# Side-chain replacements in a minibinder against diamine N-acetyltransferase

The binder covers a largely helical surface of diamine N-acetyltransferase from Bacteroidota. A glycine-rich, positively charged loop leads into one helix, and a neighbouring helix presents hydrophobic side chains alongside glutamates.

Target sequence: MSVTIRRATEKDIPRTLELIQELAVYEREPDAVVVDVDELIRDGFGDNPAYGLFVAETEKEIVGIALYYFRYSTWNGKVLYLEDLIVTESERGKGYGRKLLNAILQEADEQNCRLCTWQVLDWNEPSIEFYKAIGADLDEGWINCTVKQDQYKGIYKS

Starting sequence of the 73-residue minibinder: MTEREREVAAEIKRTLEARGSRDVEIFLRNDPEKGERFMLEFYFNENDDELMELDTDSIDALVRVVFGYFQVM

Folding the sequences together gives this model.
Amino acid sequence: MSVTIRRATEKDIPRTLELIQELAVYEREPDAVVVDVDELIRDGFGDNPAYGLFVAETEKEIVGIALYYFRYSTWNGKVLYLEDLIVTESERGKGYGRKLLNAILQEADEQNCRLCTWQVLDWNEPSIEFYKAIGADLDEGWINCTVKQDQYKGIYKS
Amino acid sequence: MTEREREVAAEIKRTLEARGSRDVEIFLRNDPEKGERFMLEFYFNENDDELMELDTDSIDALVRVVFGYFQVM
Repeated sequence: MSVTIRRATEKDIPRTLELIQELAVYEREPDAVVVDVDELIRDGFGDNPAYGLFVAETEKEIVGIALYYFRYSTWNGKVLYLEDLIVTESERGKGYGRKLLNAILQEADEQNCRLCTWQVLDWNEPSIEFYKAIGADLDEGWINCTVKQDQYKGIYKS
Repeated sequence: MTEREREVAAEIKRTLEARGSRDVEIFLRNDPEKGERFMLEFYFNENDDELMELDTDSIDALVRVVFGYFQVM
């Protein structure tokens, strides 16, 4: 069975959200996904898209996605950040994730990014080893800082 | 390769082939800078002509890389 890598359309978003949820479960955060289909469509397919999206599609279904956006680094300029890369569990090990990653790297090249970056959970040693084996550099030592809306409203309003 | 290493390599090959990969080869190669490398080469499936190449320091590291491949790809 062959696979096609293509850019997503709005019709792909319900299935995309299923895959995002599958990834969240894999990452041990089954309750973390709060966005819905309408929000993803609005934010990805409006006048100023917040993200880009490739899908891996077989004859009858989407089996994987790569969701990305650009951020700006004062060290490196425009950087492609890969937010989600997932192939559904039953279809892993067939190279579909590599094809999605290749599409991401080609997009980074087309946009003249000096680097393409993503994150991997520190307990996920097999994925870390795999990424190193394909040539990725690990950059440790940065701590993520977050304030949620209900907290930051208190910070700045006071 | 040692007998244990050949047994592990055979299991890696069987696992990849069970998922549809073809022309799976595991072998040693000397790298001028890194020394002895455990090499894995395969095509993803019958419909794909892209060769995947991976190399590691040991057969045990190769097992972990293959497991990571199945988690990501």

Every structure and outcome here is computed by a model that predicts structures, and none comes from an experiment. Each mutant is compared with the parent, meaning the best design up to that point, and all replacements are in the binder.

1. What does Q71F, in the binder's second helix, do to the starting design? The mutant ranks lower. Q71 lies against the target's Y26 and forms a hydrogen bond with it, whereas the phenylalanine version cannot be placed reliably on the target. A rigid ring may fit this spot less well than a slender, flexible side chain.

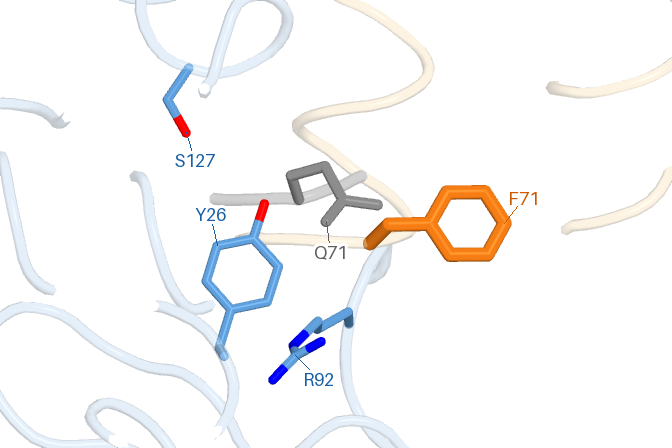
Q71F is shown with target Y26, R92 and S127, with the old side chain in gray, the new one in orange and target residues in blue. Here and below, any dashes link polar atoms that lie close in one sampled model; the text counts only contacts that most of the models share.

2. How does V72Y, one position along that helix, compare? It scores below the parent. V72 rests against the target's aromatic F130 and Y131, and with tyrosine the binder's position becomes uncertain. The long ring and its polar hydroxyl are probably more than this hydrophobic site can accommodate.

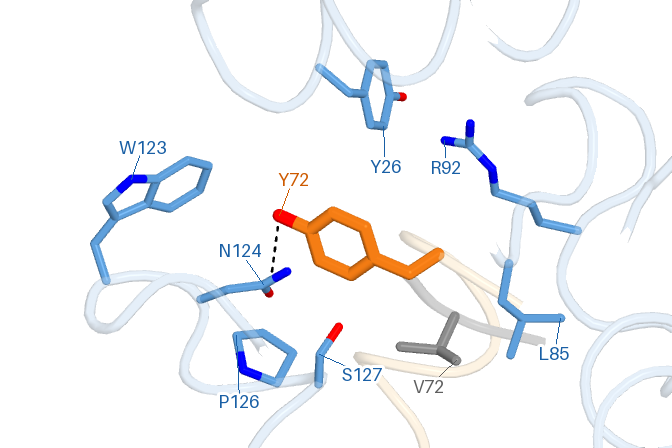
V72Y is shown among target residues including Y26, L85, W123 and S127.

3. Does it matter if D48N turns an acid in a binder loop into an amide? Yes, the design drops in rank. D48 forms a salt bridge with target K99, and the mutant yields no dependable arrangement of the two proteins. Asparagine has nearly the same shape as aspartate, so the missing negative charge is the likely cause.

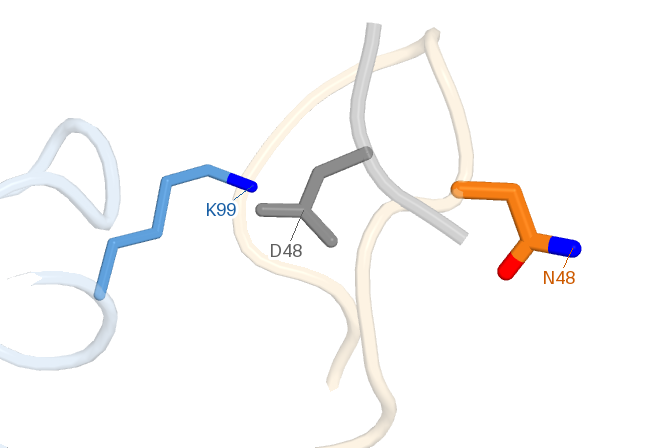
D48N appears beside target K99.

4. What follows from V65L in the second helix? This mutant scores below the parent. V65 sits against E129, F130 and A133 on a target helix, but where leucine would sit is unresolved. Both side chains are hydrophobic, which suggests that the extra length crowds a place where the helices come close.

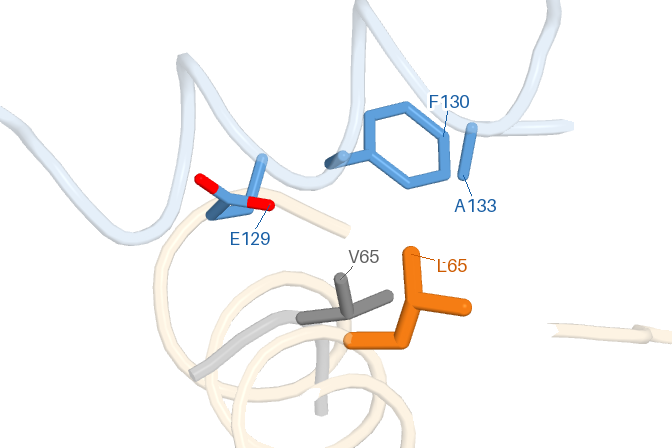
V65L is drawn with target E129, F130 and A133.

5. Where does L54M, in the binder's third strand, rank? It ranks lower, leaving the starting design as the parent. L54 touches target A133, while the methionine mutant has no trustworthy placement. Leucine's compact, branched shape may suit this surface better than a longer side chain does.

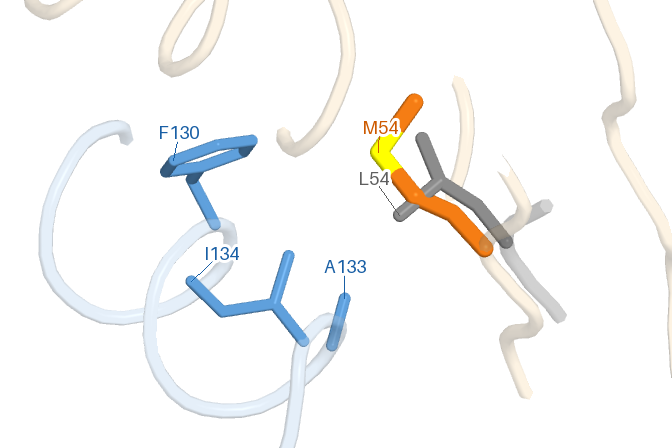
L54M is seen with target F130, A133 and I134.

6. What happens when F44A removes an aromatic ring from a binder loop? The mutant scores above the parent and takes its place. F44 lies against target K94, G95 and R98, and alanine keeps only the K94 contact. Elsewhere, binder M52 now meets target R98, binder L54 reaches target F130, and binder D55 forms a backbone-to-backbone hydrogen bond with target A133. Removing the ring seems to let the third strand settle against the target.

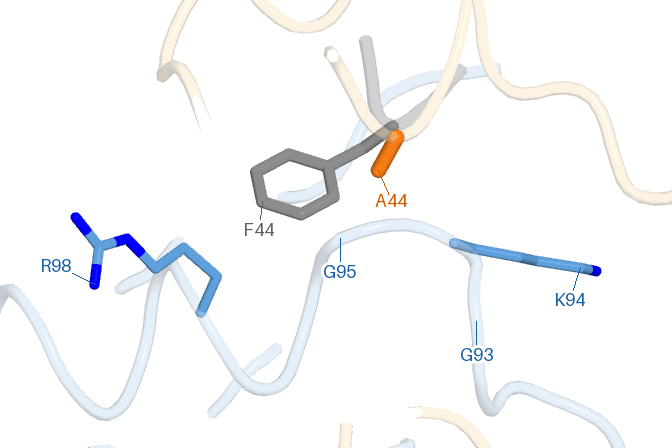
F44A is shown with target G93, K94, G95 and R98.

7. With F44A carried forward, how does the loop replacement E50R fare? It ranks far lower. In the parent, E50 forms a hydrogen bond with target N102; with arginine, the model cannot position the binder with confidence. The same target helix carries R98 and K99, so reversing the charge plausibly turns attraction into repulsion.

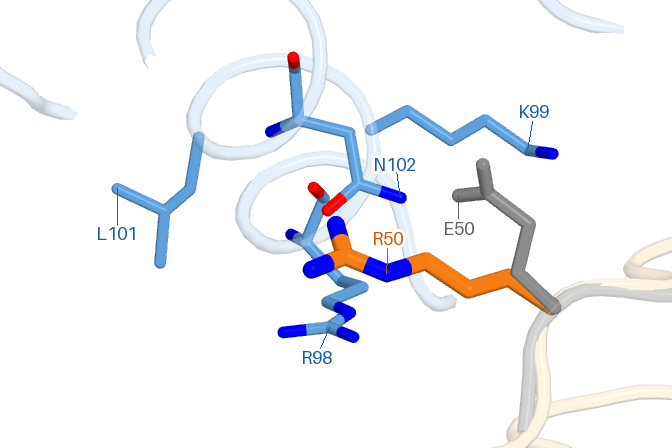
E50R is overlaid on the parent's pose, with target R98, K99, L101 and N102.

8. What is the effect of D55I in the third strand? The mutant scores far below the parent. D55 bonds through its backbone to the backbone of target A133, and the mutant gives no reliable complex. Isoleucine has the same backbone groups, so this contact alone does not explain the result. Its branched, nonpolar side chain might disturb how the strand lies.

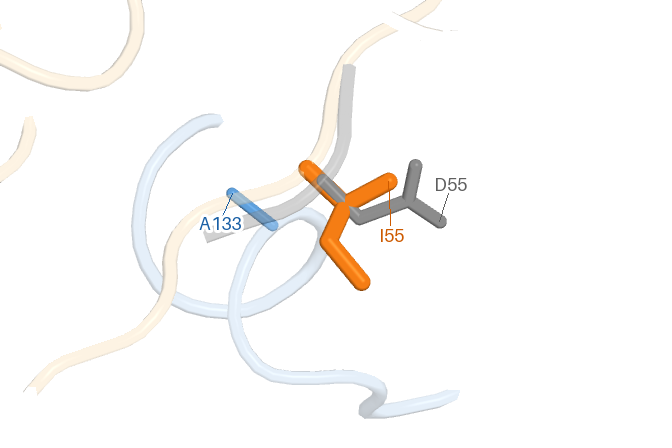
D55I is superimposed on the parent's pose beside target A133.

9. How does the design respond to T56W, next along the strand? It falls far down the ranking. T56 only grazes target A133, and the tryptophan version has no well-defined place on the target. A light contact need not mean there is spare room, and the large indole ring probably obstructs the strand's approach.

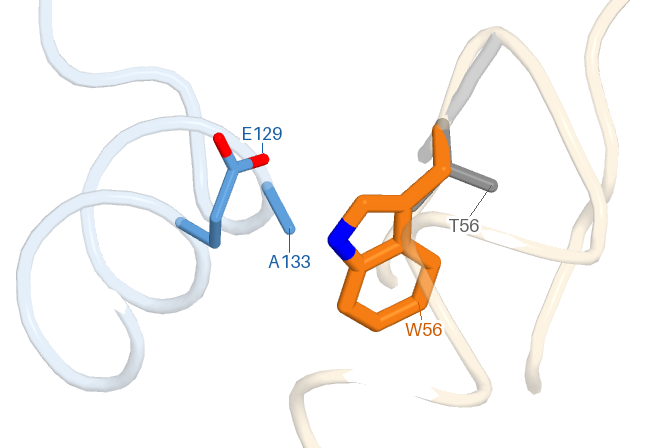
T56W is laid onto the parent's pose with target E129 and A133.

10. What does V65A do in the second helix? It scores far above the parent and is carried forward with F44A. Valine contacts target E129, F130 and A133, while alanine touches only E129. In exchange, binder D49 gains a salt bridge with target K99, and binder T56 and A61 come against target A133 and E129, respectively. Together with the lower rank of V65L, this suggests that a small side chain here lets the surrounding surfaces close up.

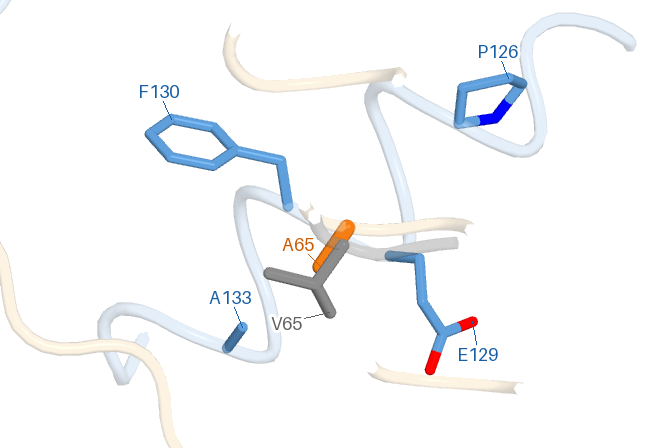
V65A appears with target P126, E129, F130 and A133.

11. Does R64L, in the same helix, change the ranking? It leaves it about the same, and the parent is kept. R64 both leans on target E129 and forms a salt bridge with it. Leucine retains the contact without the charge pairing, and binder A61 loses touch with E129. The salt bridge appears to add little, as is common for pairs exposed to water.

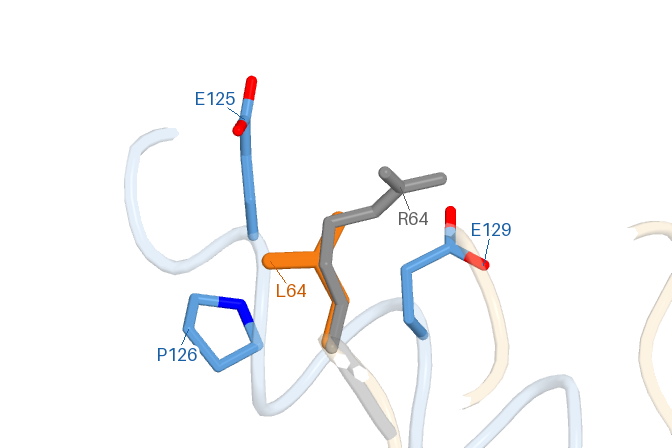
R64L is drawn with target E125, P126 and E129.

12. How does V72L, near the end of the second helix, compare? It scores about level with the parent and is not adopted. In this parent valine contacts target F130, whereas leucine also reaches S127 and Y131, and binder M73 gains a backbone hydrogen bond with target Y96. The added contacts bring no clear benefit. The site seems to accept either aliphatic residue, unlike the tyrosine tried in the starting design.

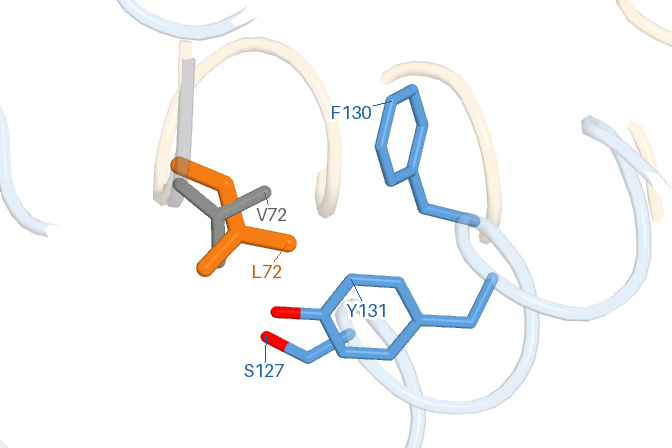
V72L is shown with target S127, F130 and Y131.

13. What comes of L54F in the third strand? The mutant ranks lower. Phenylalanine keeps leucine's contacts with target F130 and A133 and adds I134. However, binder D49 loses its salt bridge with target K99, and binder M52 and A61 part from target F130 and E129, respectively. The ring may gain its local contact by shifting the rest of the interface, and as with L54M, being hydrophobic is not enough.

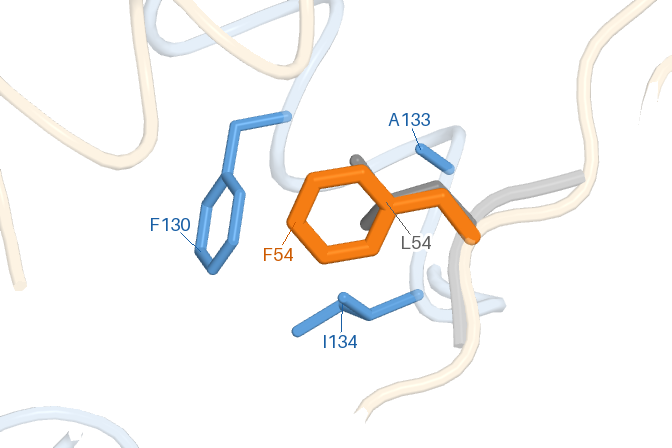
L54F is seen beside target F130, A133 and I134.

14. Where does Y69R, in the second helix, place the design? It puts it far below the parent. Y69 lies against target G93 and F130 and forms a hydrogen bond with the G93 backbone; the arginine mutant cannot be seated with any certainty. A flat ring probably suits this glycine and aromatic surface, while a positive charge may be unwelcome near the target's basic loop.

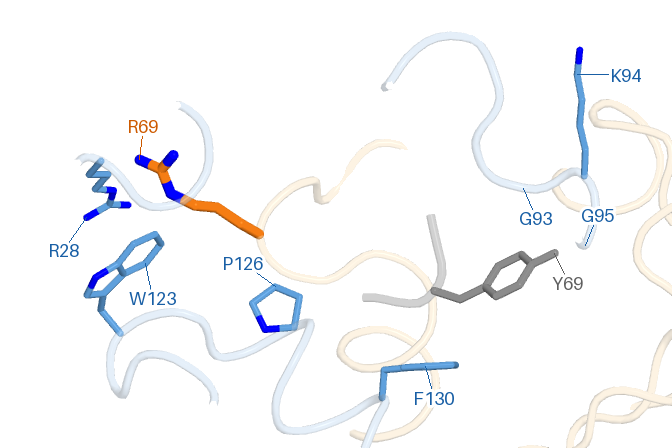
Y69R is overlaid on the parent's pose, with target residues including G93, K94, G95 and F130.

15. What does N47R do in a binder loop? The ranking hardly moves, and the parent stays. N47 just brushes target M1, and arginine finds no lasting partner, while the contact between binder A61 and target E129 lapses. This position seems peripheral enough to tolerate the arginine that costs so much at binder position 50.

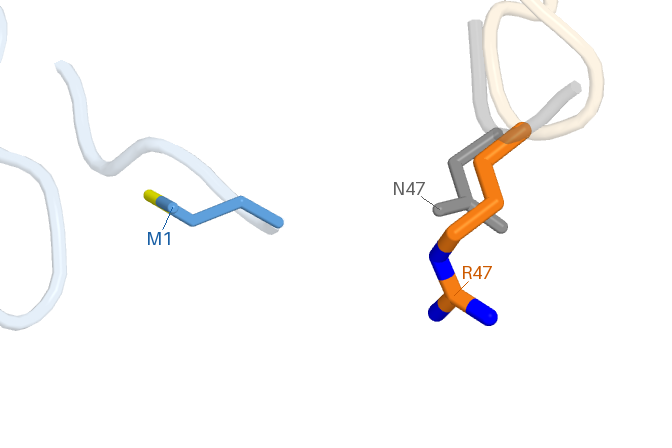
N47R appears with target M1.

16. How does Q71M fare in the second helix? It scores on a par with the parent and is not carried forward. Methionine gives up the hydrogen bond to target Y26 but still lies against Y26 and P126, and its backbone still bonds to target R92. Binder A61 again leaves target E129. Since Q71F also removes the amide yet ranks lower, shape may matter more here than the hydrogen bond, although those two mutants have different parents.

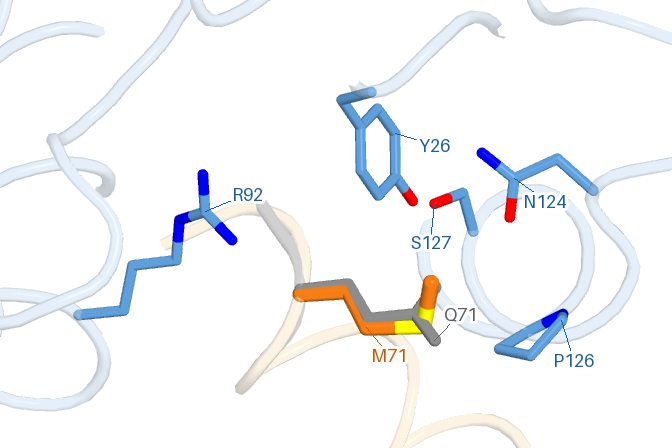
Q71M is drawn with target Y26, R92, N124, P126 and S127.

17. What happens when F67E exchanges a ring for an acid in the second helix? The mutant ranks higher and becomes the parent. F67 only skims target P126, whereas glutamate rests against it, though binder M52 and A61 lose their respective contacts with target F130 and E129. These changes do not clearly explain the gain. A polar side chain may simply suit a position where the ring does little at the interface.

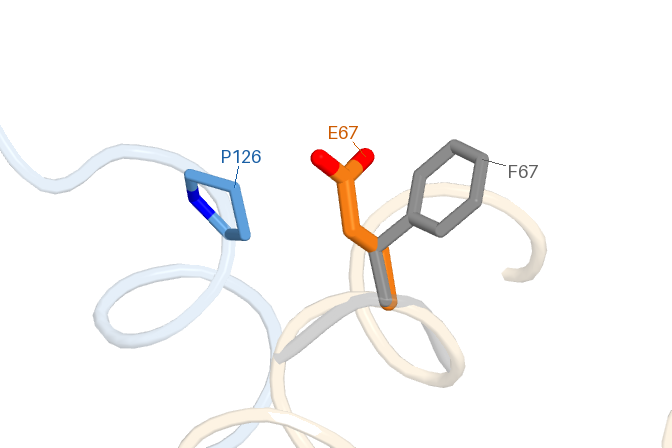
F67E is shown beside target P126.

The best design overall combines F44A, V65A and F67E. It ranks far higher than the starting design, and its interface is predicted with confidence.

Final sequence: MTEREREVAAEIKRTLEARGSRDVEIFLRNDPEKGERFMLEFYANENDDELMELDTDSIDALVRAVEGYFQVM

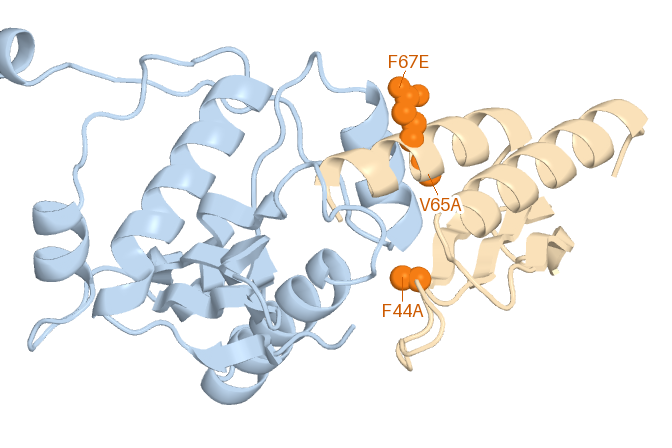
The whole final complex is shown with the target in pale blue, the binder in pale orange and the side chains that differ from the start as orange spheres.

The predictions favor a binder that covers the target's hydrophobic patch at F130, Y131 and A133 with closely fitting side chains. On the binder, that means leucine at 54, tyrosine at 69 and valine or leucine at 72. Binder M73, which is never varied, also lies against target F130 and bonds to the backbone of G97. Binder D55 and T56 meet target A133 and are best left as they are, while a flexible glutamine or methionine at 71 suits target Y26 and P126.

Opposite the target's basic stretch, the predictions favor acids. Binder D48, D49 and E50 all pair with target K99 in the final model, and neutralizing 48 or reversing the charge at 50 lowers the rank. Binder positions 47 and 64 tolerate the replacements tried, and glutamate is preferred to phenylalanine at 67.

Predicted binding also benefits from small side chains at binder positions 44 and, above all, 65, where alanine makes fewer contacts of its own while other residues gain them. The choices to avoid are extra bulk at 54, 56 or 65, isoleucine at 55, aromatic rings at 71 or 72, and arginine at 50 or 69.